The target is an XRE family transcriptional regulator from Bacteroidota.

Target sequence: MESPSHLRHIGAMVKQAREYRGLSQEKLAENAALRRATIVDIELGKTNFEINTLVRIASALNFYLDVNLTPAD

Starting nanobody, numbered sequentially along the chain: QVKLEESGGGSVQAGGSLRLSCAASGHSSGNYNMGWFRQVPGKEREGVARINIRSGTTWYADSVRDRFTISQDNAKNTVYLQMNSLKLEDTAIYYCTLTFAGEKYPGISFTVWGQGTQVTVSS

All structures and binding outcomes described here were computed, and none was measured in an experiment.

## Variant 1: G107L

G107L put a leucine in place of a glycine in CDR3 of the starting nanobody, which had no reliable placement on the target. Predicted affinity decreased, so the starting design remained the reference. The variant could not be placed either, leaving no contacts to explain the difference.

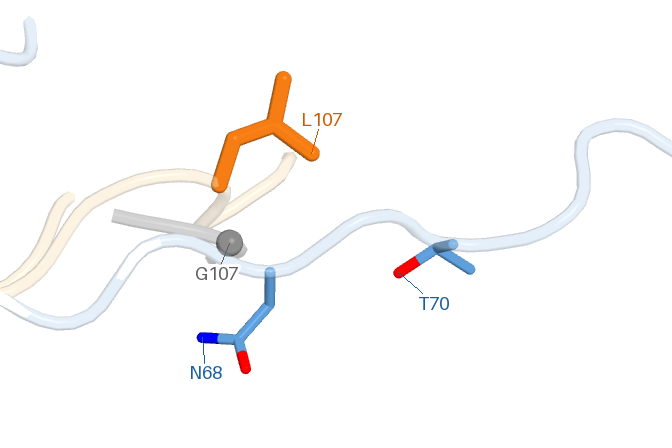
G107L is shown with target Asn68 and Thr70, with the old residue in gray, the new one in orange and the target's residues in blue. In every panel, a dashed line is a polar contact in that particular model; only those that persist from model to model count as bonds in the text.

## Variant 2: S29R/R54G/F110L

S29R/R54G/F110L changed one residue each in CDR1, CDR2 and CDR3, none with assignable contacts. The modelled interface improved, and this became the reference.

A defined complex now emerged. Leu110 nestled against target Met13, Ala58, Phe63 and Leu65, Arg29 made a backbone hydrogen bond to target Gln16, and Gly54 had no persistent partner. Leucine may fit that hydrophobic pocket better than the bulkier phenylalanine, but the three edits were not tested separately.

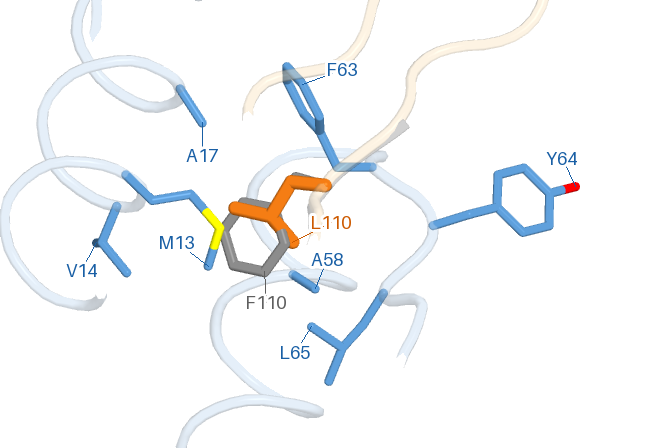
F110L is shown among target Met13, Ala58, Phe63 and Leu65.

## Variant 3: G30E/L98D/F100T

G30E/L98D/F100T altered CDR1's Gly30, which grazed target Gln16, and two CDR3 residues. Leu98 had rested on target Tyr20, and Phe100 on target Gln16, Ala17, Tyr20 and Phe63. The predicted effect was strongly negative, and no dependable binding mode remained. Charged and polar groups probably suited this largely nonpolar surface poorly.

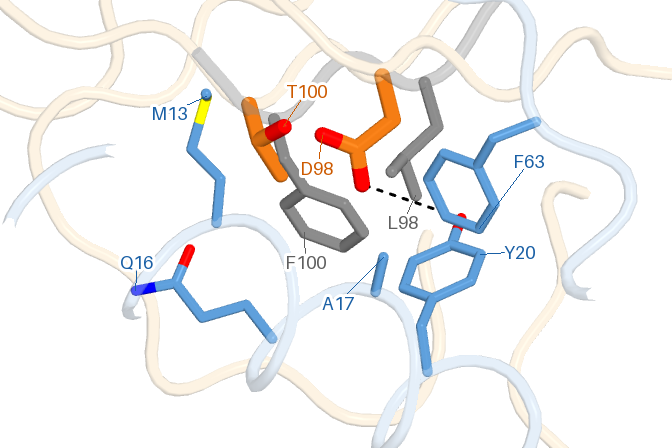
F100T and L98D are shown with target Gln16, Ala17, Tyr20 and Phe63.

## Variant 4: L110I

L110I swapped the leucine lying against target Met13, Ala58, Phe63 and Leu65 for its isomer. Predicted affinity decreased sharply, and the nanobody's position became uncertain. As the two residues are alike in size and hydrophobicity, shape is the likely cause: isoleucine branches next to the backbone, leucine one carbon further out.

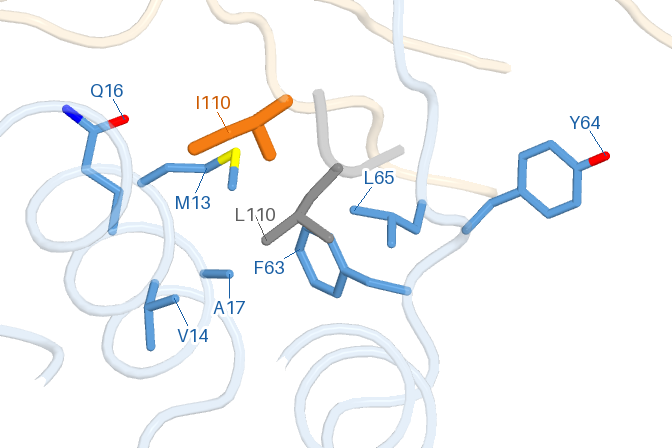
L110I is shown with target Met13, Phe63 and Leu65.

## Variant 5: G30A/F100D/T111A

G30A/F100D/T111A replaced the glycine beside target Gln16, the ring lying on the target's Gln16 to Tyr20 helical face, and CDR3's Thr111, whose backbone paired with that of target Tyr64. The combination was predicted to weaken binding greatly and gave no well-defined complex. Burying aspartate where the ring had been is a plausible cost, though the other edits may have contributed.

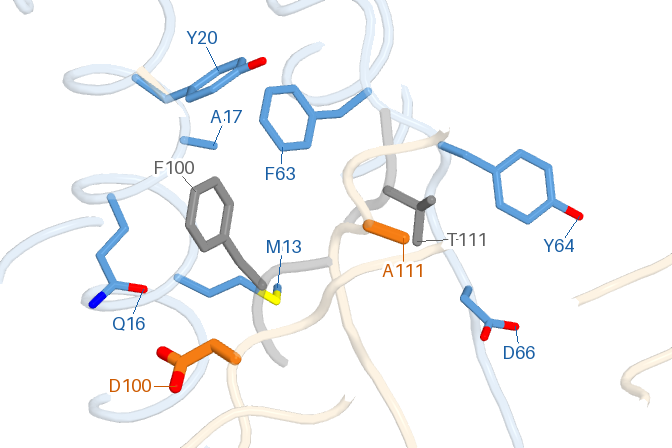
F100D and T111A are shown with target Tyr20, Phe63, Tyr64 and Asp66.

## Variant 6: N31V/F100P

In N31V/F100P, CDR1's Asn31, which had a backbone hydrogen bond to target Gln16, changed along with Phe100 on the same target helix. The modelled interface deteriorated severely, and contacts could no longer be assigned. Proline offers much less packing surface and may also have bent CDR3, while the valine's share is unknown.

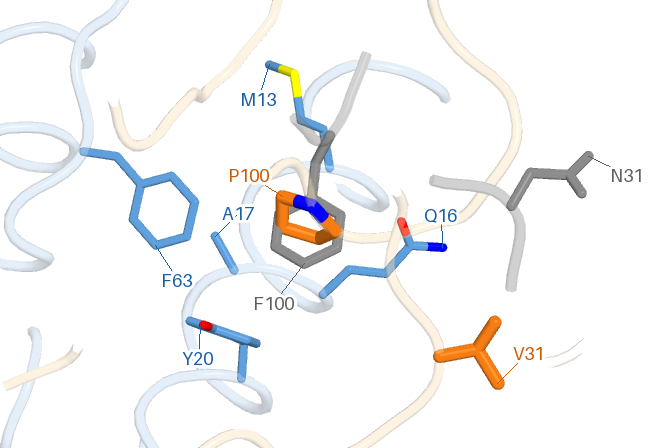
F100P and N31V are shown with target Gln16, Tyr20 and Phe63.

## Variant 7: L110V

L110V shortened the side chain in the pocket lined by target Met13, Ala58, Phe63 and Leu65. A large decrease in predicted affinity followed, with no trustworthy placement. Valine shares isoleucine's early branch, which supports the idea that this pocket needs leucine's shape and reach.

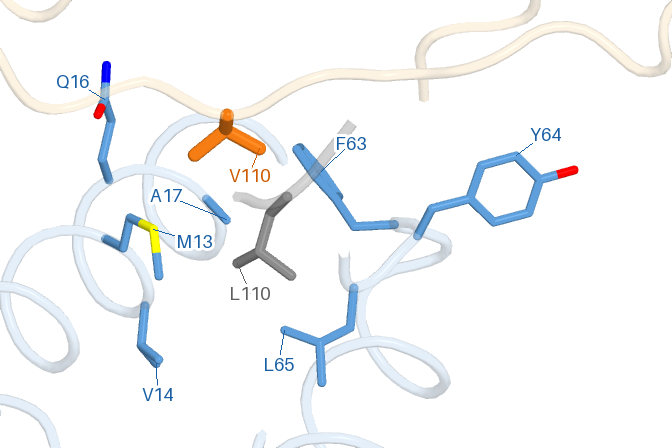
L110V is shown with target Met13, Phe63 and Leu65.

## Variant 8: Y32G/S109T/L110R

Y32G/S109T/L110R changed CDR1's Tyr32, which had no lasting contact, CDR3's Ser109, whose backbone paired with that of target Asp66, and the pocket residue Leu110. The predicted effect was heavily negative, and the binding mode was lost. Arginine's charge would be costly in a hydrophobic pocket, although the other edits could also have disturbed the loops.

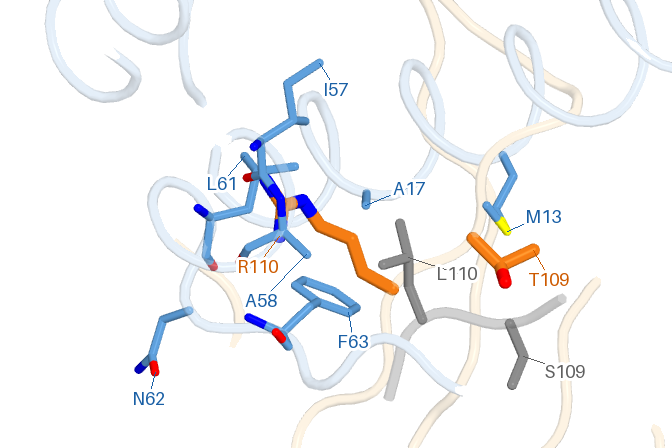
L110R and S109T are laid onto the reference's pose, with target Met13, Ala58 and Phe63.

## Variant 9: A101G/G107P

Both edits of A101G/G107P lay in CDR3, where Ala101 had brushed target Met13 and Gly107 had shared a main-chain hydrogen bond with target Asn68. Predicted affinity increased greatly, and this variant replaced variant 2 as the reference.

Pro107 kept the hydrogen bond and added packing against Asn68, while its neighbour Pro106 gained contact with target His6. Gly101 still only skimmed Met13. Proline may hold the loop in its binding shape, which the leucine tried in the starting design would not do, but its effect cannot be separated from that of A101G.

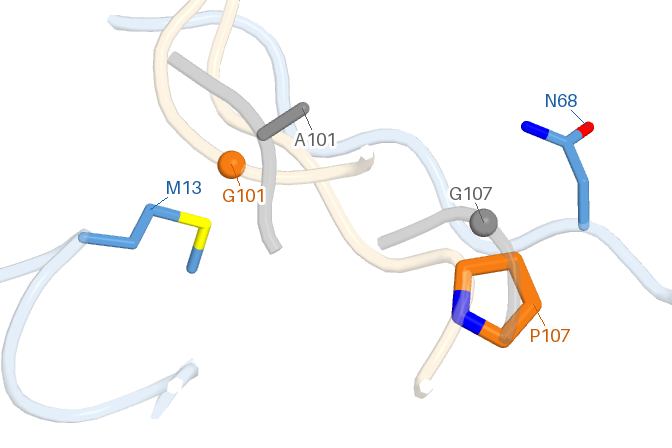
G107P and A101G are shown with target Met13 and Asn68.

## Variant 10: S28T

S28T added a methyl group to a CDR1 serine that just reached target Tyr20. The edit was predicted to strengthen binding and was carried into the reference. Thr28 now packed against Tyr20, probably because the methyl offered the ring more nonpolar surface.

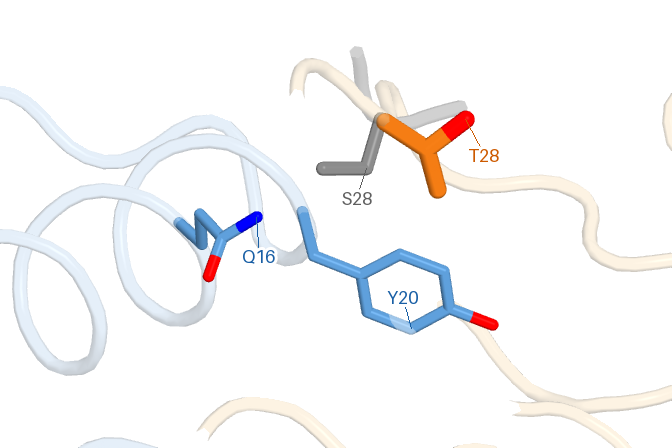
S28T is shown with target Gln16 and Tyr20.

## Variant 11: R29L/N31T/F100S

R29L/N31T/F100S replaced Arg29 and Asn31, both linked to target Gln16 by backbone hydrogen bonds, and Phe100, which lay over the same helix. Arg29 had also sat near the like charge of target Lys15. The modelled interface deteriorated markedly, leaving no credible complex. Any relief of charge repulsion was apparently outweighed, perhaps by the loss of the aromatic ring.

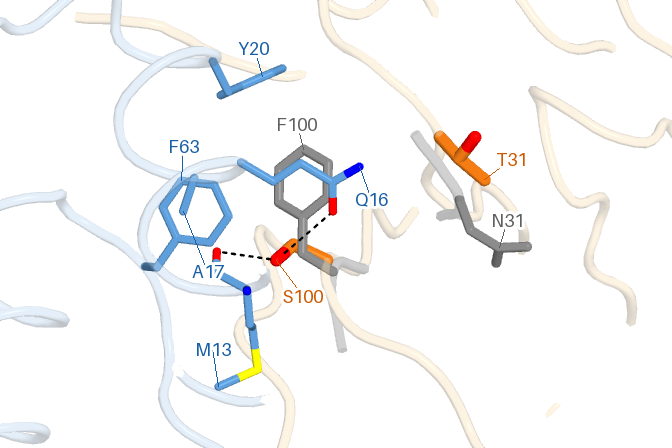
F100S and N31T are shown with target Gln16, Ala17, Tyr20 and Phe63.

## Variant 12: Y105R

Y105R exchanged a CDR3 tyrosine that leaned on target His6 and made a backbone hydrogen bond to target His9. Predicted affinity decreased steeply.

Arg105 found no stable partner. Binder Lys104 lost its packing on His9 and Pro106 its packing on His6, and even binder His27 lost its main-chain bond with target Tyr20. A new backbone hydrogen bond from Pro106 to target Asn68 did not compensate. The tyrosine ring probably helps seat this whole stretch of loop against the histidines.

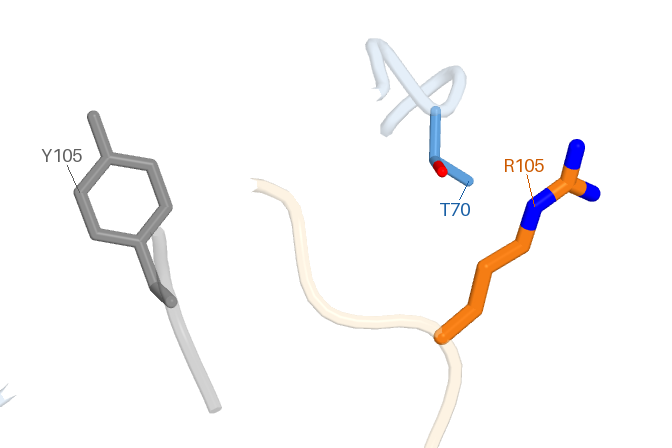
Y105R is shown with target Thr70, the old binder laid onto the new pose.

## Variant 13: G101I/T111L

G101I/T111L enlarged Gly101, in glancing contact with target Met13 and Gln16, and Thr111, which hydrogen-bonded to target Asp66 besides pairing with the Tyr64 backbone. Together they were predicted to weaken binding substantially, and the nanobody had no clear position. Isoleucine may have crowded the helix, and leucine lacks a hydroxyl to offer Asp66; either could be responsible.

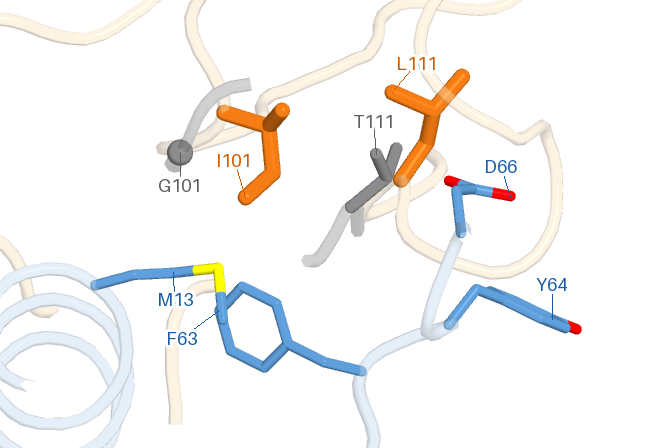
G101I and T111L are laid onto the reference's pose, with target Met13, Tyr64 and Asp66.

## Variant 14: Y32V

Y32V removed a CDR1 ring that had no consistent contact with the target. The predicted effect was negative. Val32 made no lasting contact either, so the interface does not explain the result, though the tyrosine might support the nanobody's own loops.

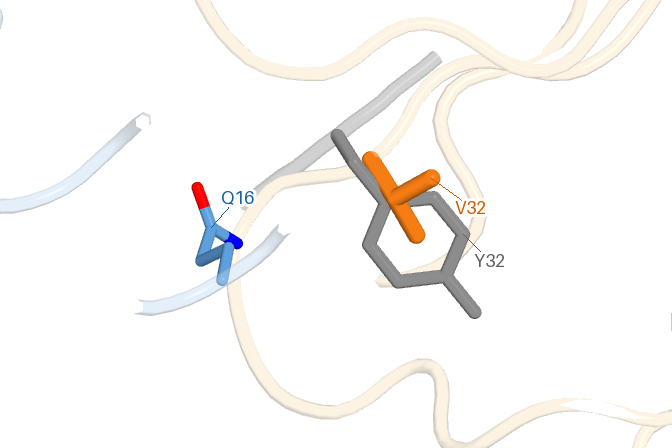
Y32V is shown with target Gln16.

## Variant 15: F100K/T111S

F100K/T111S put lysine in place of the ring covering target Ala17, Tyr20 and Phe63, and trimmed the threonine bonded to target Tyr64 and Asp66. Predicted affinity decreased by a wide margin, and no reliable arrangement emerged. Since serine retains a hydroxyl, suspicion falls mainly on the charged lysine, although it was not tested alone.

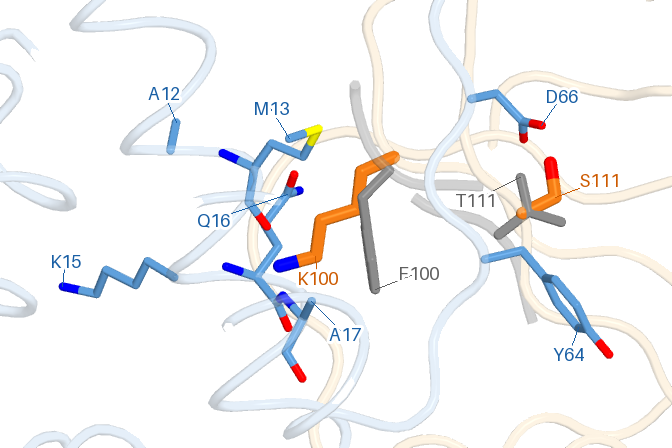
F100K and T111S are laid onto the reference's pose, with target Gln16, Ala17, Tyr64 and Asp66.

## Variant 16: I108N

I108N introduced an amide where CDR3's Ile108 had packed against target Met13 and Val67. The modelled interface deteriorated badly, to the point that the complex was undefined. Those nonpolar side chains offer asparagine little to hydrogen-bond with, so the edit probably removed a hydrophobic anchor and gave nothing in return.

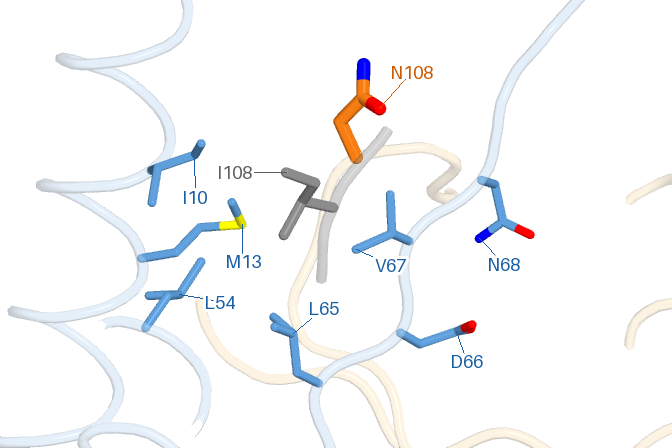
I108N is shown among target Ile10, Met13, Leu54 and Val67.

## Variant 17: F100L

F100L substituted a smaller hydrophobic side chain for the ring touching target Gln16, Ala17, Tyr20 and Phe63. It was predicted to weaken binding greatly.

Leu100 kept Gln16, Ala17 and Phe63 but no longer reached Tyr20. Binder His27 also lost its main-chain bond with Tyr20, and binder Lys104 and Tyr105 lost their packing on target His9 and His6, respectively. This single edit suggests that hydrophobicity is not enough here, and that the ring's span helps position both CDR1 and CDR3.

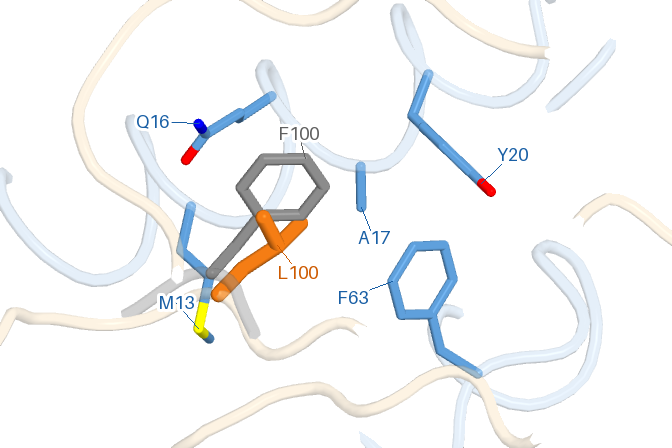
F100L is shown with target Gln16, Ala17, Tyr20 and Phe63.

## The design and its interface

The best design was variant 10, which carried S28T/S29R/R54G/A101G/G107P/F110L and had far higher predicted affinity than the start.

Its sequence: QVKLEESGGGSVQAGGSLRLSCAASGHTRGNYNMGWFRQVPGKEREGVARINIGSGTTWYADSVRDRFTISQDNAKNTVYLQMNSLKLEDTAIYYCTLTFGGEKYPPISLTVWGQGTQVTVSS

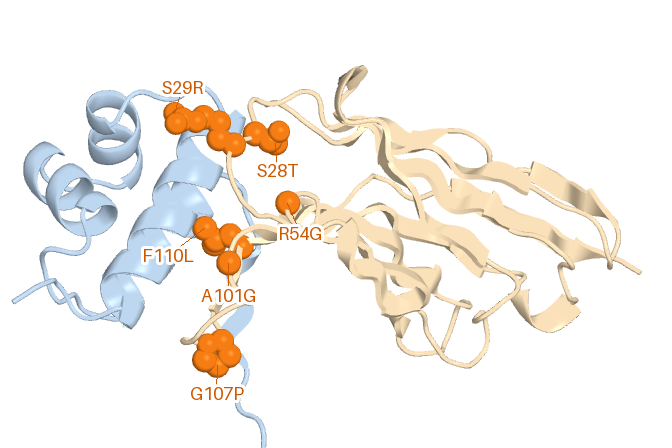
The whole final complex is shown with the target in pale blue, the binder in pale orange and the side chains that differ from the start as orange spheres.

The predictions favor a CDR3 that runs along the target's strand, with the backbones of Pro107, Ser109 and Thr111 paired to target Asn68, Asp66 and Tyr64. Between those bonds they favor hydrophobic side chains: isoleucine at 108 against target Met13 and Val67, and specifically leucine at 110 in the adjoining pocket. Proline at 107 and glycine at 101 are favored as a pair.

On the target's helical surface, the preference is for aromatic rings, with binder Phe100 spanning target Tyr20 and Phe63 and binder Tyr105 against target His6. Threonine at 28 adds packing on Tyr20, and binder Tyr32 appears worth keeping despite having no steady contact. The predictions argue against polar or charged residues at 100, 108 and 110, against arginine at 105, and even against conservative swaps such as isoleucine or valine at 110 and leucine at 100.